# Fitting a nanobody to a DUF7683 surface

A surface that mixes acidic groups, tyrosines and aliphatic side chains poses a chemical problem: a binder must cover the greasy parts without stranding polar atoms away from water. The target here was such a surface, on a DUF7683 domain-containing protein from Sulfurospirillum halorespirans.

Target sequence: MNMIIYEIECYEKKSDKYVKSISLPNNGDKFYRNFLNIEDNNLPMYGIEITPEIQKKFKMELNIDIDINKYYCIFAELSQ

Starting nanobody: EVQLVESGGGLVQAGGSLRLSCVASGIKIRFVSLAWYRQPPGNERDWVATIWRERATYADSVKGRFTVSRDNAKNTLYLQMNSLEPEDTATYYCWDLSNQIWGQGTLVTVSS

All structures and binding outcomes were computed, and none was measured. Numbering is sequential along each chain, not by an antibody scheme. Mutations were always in the nanobody, and each design was built on and compared with the current lead, the best so far.

## CDR1 and the patch around target D16

The first design carried F31H. This CDR1 phenylalanine had rested against target Y11, D16, Y72 and I74. The result was a poorer predicted binder. Histidine kept only target Y72, and nearby binder K28 lost its salt bridge to target D16. A more polar ring probably suited this largely hydrophobic patch less well.

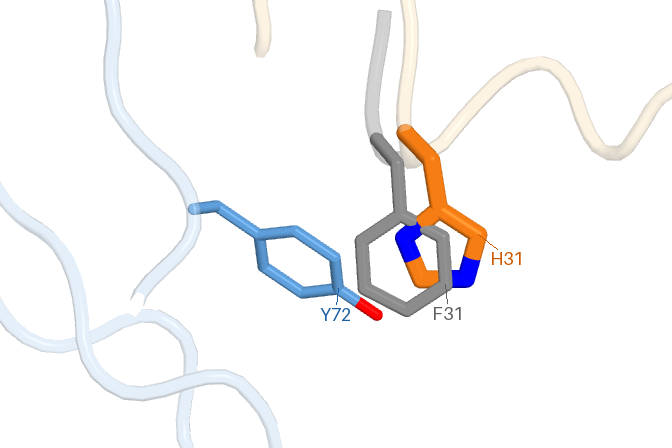
F31H beside target Y72, with the old binder laid onto the new pose, the old side chain gray, the new one orange and target residues blue. These views use one predicted model apiece and draw its polar contacts as dashes; the text counts only contacts that most of the models share.

I27V/F31D/R55Y changed that phenylalanine along with I27, which grazed target E49, and CDR2's R55, which lay against target Y46. It was predicted to weaken binding greatly, and no reliable pose emerged. An aspartate near target D16 could have been repelled, but the mutations were not separated.

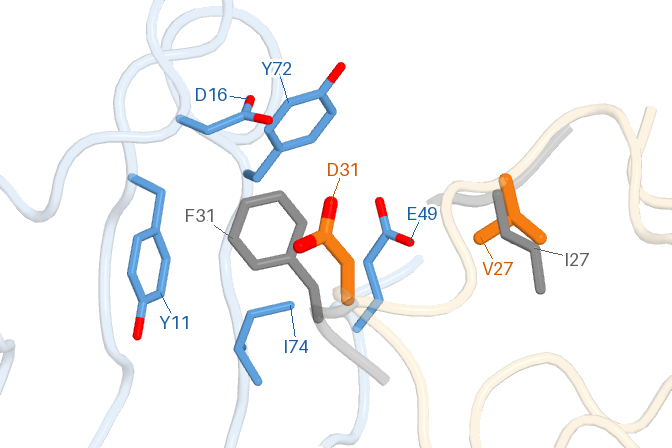
F31D and I27V, laid onto the earlier design's pose, with target Y11, D16, E49, Y72 and I74.

K28A removed the CDR1 lysine that paired with target D16 and leaned on target Y72. This made a poorer predicted binder, with an uncertain pose. Alanine has neither charge nor reach, so both interactions were presumably forfeited.

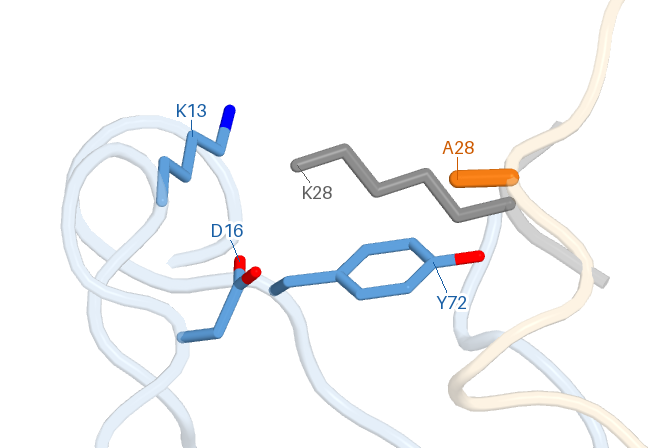
K28A with target K13, D16 and Y72.

K28R/F31Y/N99D altered the same lysine and phenylalanine, plus CDR3's N99, which only brushed target T51. The combination was predicted to weaken binding and could not be placed with confidence. Arginine preserved the charge, so tyrosine's added hydroxyl or the new acid may have been responsible, though neither was isolated.

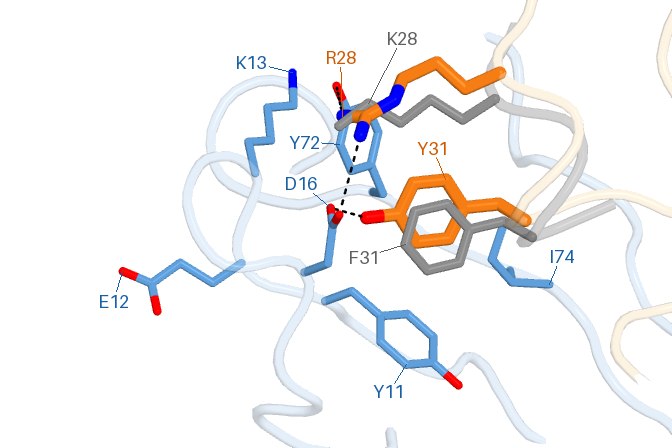
F31Y and K28R with target Y11, K13, D16, Y72 and I74.

## In and around the contact with target P44 and Y46

T57D replaced a CDR2 threonine that had no stable contact with the target. It was a better predicted binder and became the current lead. The aspartate hydrogen-bonded to target Y46 and packed against target P44, while binder S33 and W47 gained contacts in the same region. A carboxylate is a good acceptor for a tyrosine hydroxyl, and this apparently outweighed CDR3's lost contacts from S98 to target I48 and from Q100 to target N37.

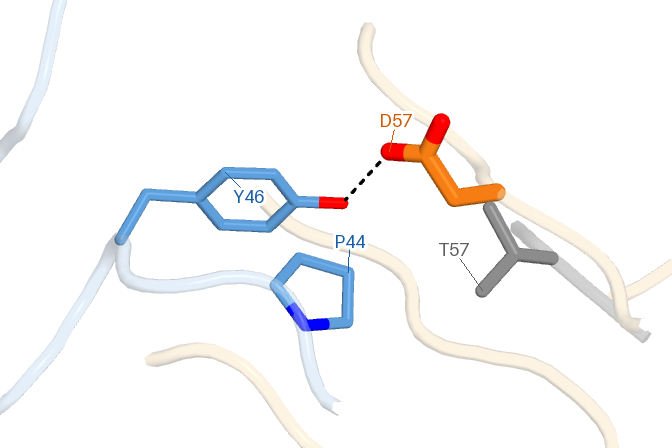
T57D with target P44 and Y46.

Next came S33K, at a CDR1 serine that sat against target Y46 and G47 and hydrogen-bonded to their backbone. Predicted binding weakened sharply, and no trustworthy pose was found. So close to the target's main chain, there was probably no room for a long, charged side chain.

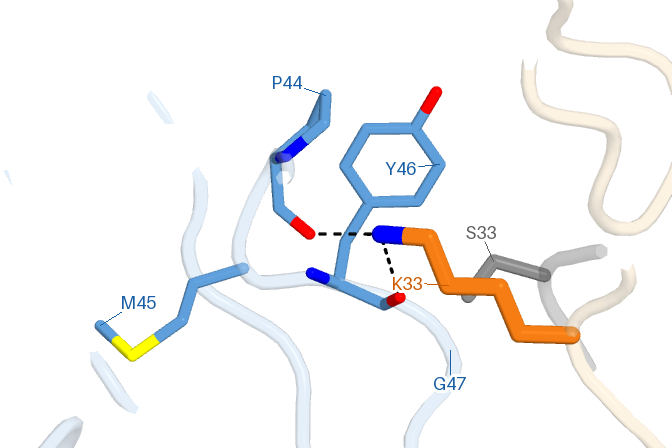
S33K with target P44, M45, Y46 and G47.

F31Y/W52M changed two aromatics: F31 on its patch around target Y11, and CDR2's W52, which covered target Y46, G47, A76 and L78. This design was a much poorer predicted binder, without a dependable pose. Flexible methionine may have been unable to replace the broad indole, but F31Y, now seen in two poorer designs, could share the blame.

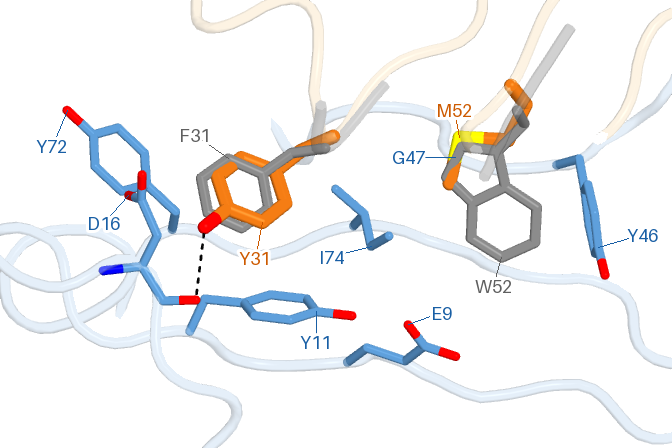
W52M and F31Y with target E9, Y11, D16, Y46, G47, Y72 and I74.

L34I swapped isomers at a CDR1 position with no lasting target contact. The mutation was predicted to strengthen binding, and joined T57D in the current lead. Isoleucine did not engage the target either, although binder W52 now reached target E9. The branched side chain may have adjusted the nanobody's internal packing, but the contacts did not reveal a clear cause.

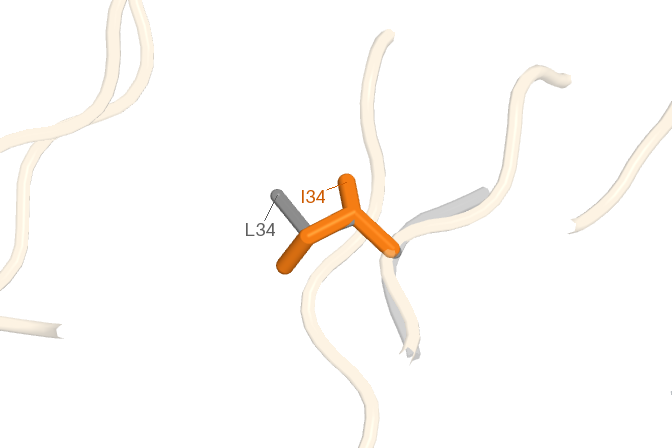
L34I, with no target residue close enough to be drawn.

E54D shortened a CDR2 acid that made no steady contact with the target. Predicted binding was essentially unchanged, so the current lead stayed. Aspartate also found no partner, as might be expected when the same charge is kept at an unengaged position.

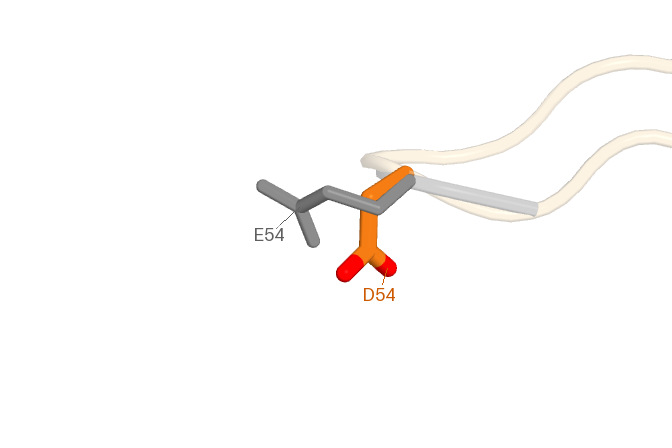
E54D, with no target residue near enough to show.

D57T restored the original threonine in place of the aspartate touching target P44 and Y46. The reversion was predicted to weaken binding greatly. Threonine only skimmed target Y46, and binder S33, W47 and T50 each lost packing on that loop. The earlier CDR3 contacts returned without compensating. Together with the forward mutation, this suggested that D57 helped seat its neighbors as well as making its own hydrogen bond.

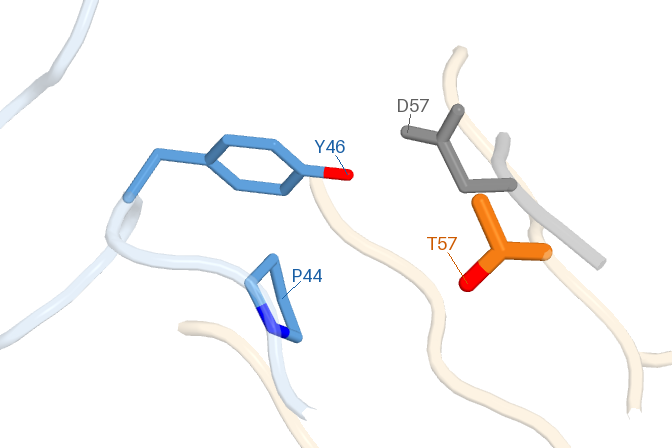
D57T with target P44 and Y46.

## CDR2, CDR3 and the strands bearing target E9 and E49

W52L/R55F replaced the tryptophan that by now spanned target E9, Y46, G47, I74, A76 and L78, and the arginine lying on target Y46. It gave a far poorer predicted binder. Leucine retained only target Y46 and G47, while phenylalanine made no stable contact. Lost coverage of the strands was a plausible cause, consistent with the W52M design, although W52 was never mutated alone.

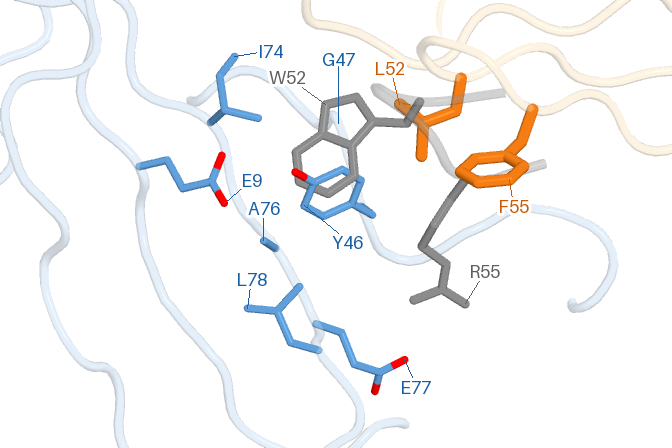
W52L and R55F with target E9, Y46, G47, I74, A76 and L78.

In T50V/S98N, the original CDR2 threonine had packed against target P44 and Y46, and the CDR3 serine had touched target E49 and hydrogen-bonded to its backbone. The pair was predicted to weaken binding substantially. Asparagine kept that bond and added target I48, while valine traded target Y46 for L43. Elsewhere, binder S33 lost its hydrogen bond to target Y46, and binder W52 left target E9 and I74. Small changes may thus have unsettled the center of the interface.

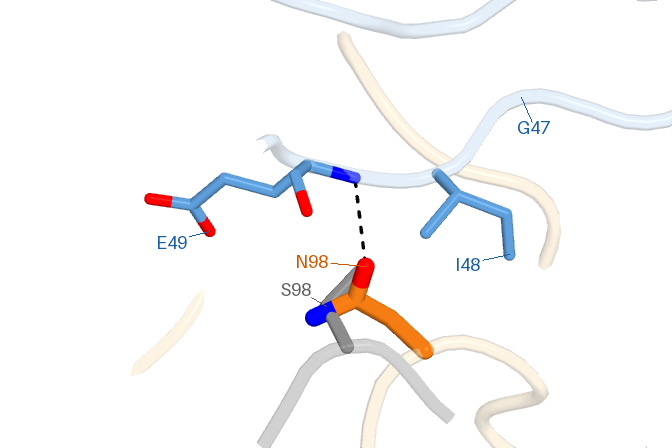
S98N with target G47, I48 and E49.

A35S/R53N/D57E changed an alanine just touching target L43, the CDR2 arginine salt-bridged to target E9, and the aspartate bonded to target Y46. The design was a much poorer predicted binder, and its pose shifted. Serine had no steady contact, asparagine lay on target Y46, and glutamate moved to target L43. Framework Y37 also lost its hydrogen bond to target D40. Losing these polar anchors together probably let the nanobody slide.

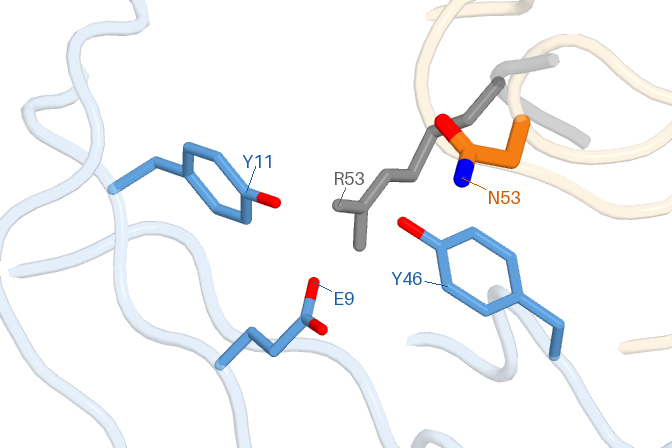
R53N with target E9, Y11 and Y46.

E54D/N99R combined mutations in CDR2 and CDR3, at residues that both lacked steady target contacts. It left predicted binding about level and was not carried forward. D54 remained unengaged, while R99 formed a salt bridge with target E49. An exposed ion pair may barely repay the water and flexibility it gives up.

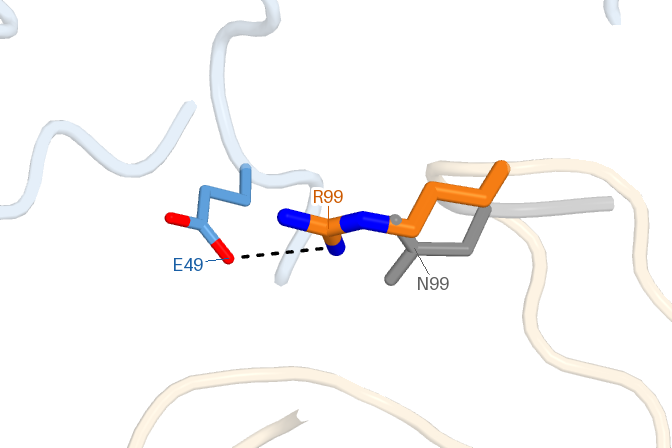
N99R with target E49.

## The CDR1 and CDR3 flanks

K28R/F31V/S33A revisited CDR1: the lysine on target D16 and Y72, the phenylalanine on the patch around target Y11, and the serine bonded to the backbone of target Y46. This was a better predicted binder, and all three mutations entered the current lead. R28 kept the salt bridge and added a hydrogen bond to target Y72. V31 packed on target Y11 and D16. A33 gave up the side-chain hydrogen bond but still fitted against target Y46 and G47, keeping the main-chain bond to G47.

No mutation could be credited alone, and K28R had also appeared in a poorer design. Still, valine's acceptance, unlike histidine, aspartate or tyrosine, suggested that nonpolar character mattered more than a ring at position 31.

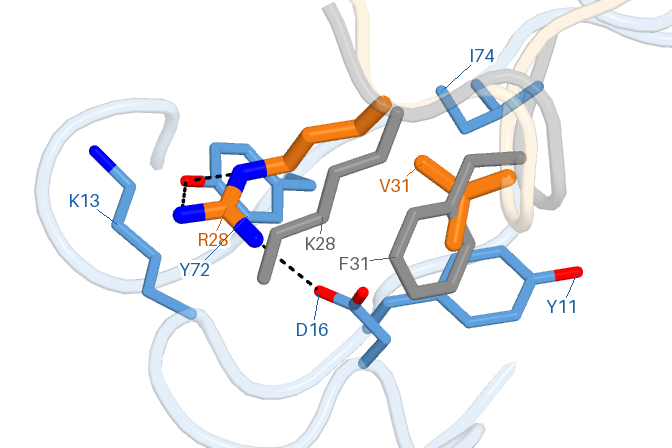
F31V and K28R with target Y11, K13, D16, Y72 and I74.

L97Q/Q100L changed a CDR3 leucine lying against target I38, L43 and I48, and a glutamine with no steady contact in the current lead. The pair was predicted to strengthen binding and was kept. Q97 touched the same residues, presumably through its methylene groups, and L100 remained unengaged. Binder R55 gained packing on target L78, but the contacts offered little explanation for the improvement.

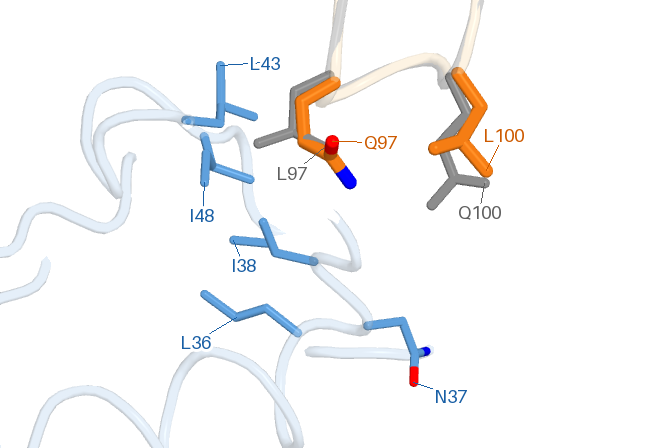
L97Q and Q100L with target L36, N37, I38, L43 and I48.

## What the target asks of a binder

The best design combined K28R, F31V, S33A, L34I, T57D, L97Q and Q100L. It was a far better predicted binder than the starting nanobody, with a confidently modelled interface.

Final nanobody: EVQLVESGGGLVQAGGSLRLSCVASGIRIRVVAIAWYRQPPGNERDWVATIWRERADYADSVKGRFTVSRDNAKNTLYLQMNSLEPEDTATYYCWDQSNLIWGQGTLVTVSS

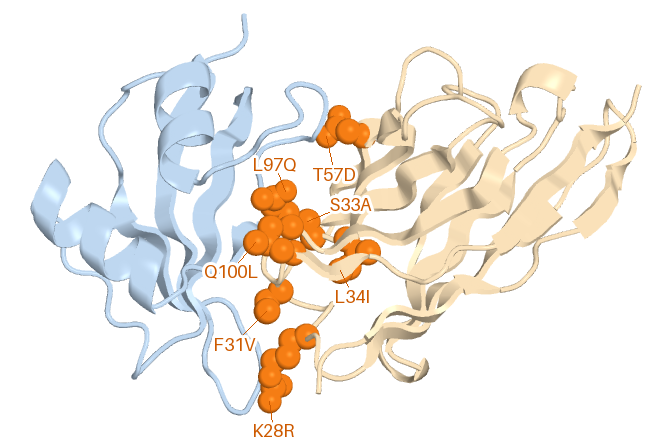
The final complex, with the target pale blue, the binder pale orange and side chains that differ from the start as orange spheres.

The predictions favored a close fit around target P44, Y46 and G47. The clearest evidence was for aspartate at binder position 57, bonded to target Y46. Beside it, they favored a small residue at 33, the broad tryptophan at 52, and isoleucine at 34, apparently acting indirectly. In CDR1, they favored a long basic side chain at 28 for target D16 and a nonpolar one at 31.

The best model also retained binder R53 against target E9, framework Y37 and W47 on the target loop from D40 to P44, and binder T50 and S98 on either side of target G47. Binder Q97 covered target I38, L43 and I48. None of these was tested singly.

The predictions argued against bulk and charge at 33, polar groups at 31, and stripping the side chain at 28. Designs that shrank W52 or replaced R53 or D57 also fared badly, while an extra salt bridge to target E49 brought no evident predicted gain.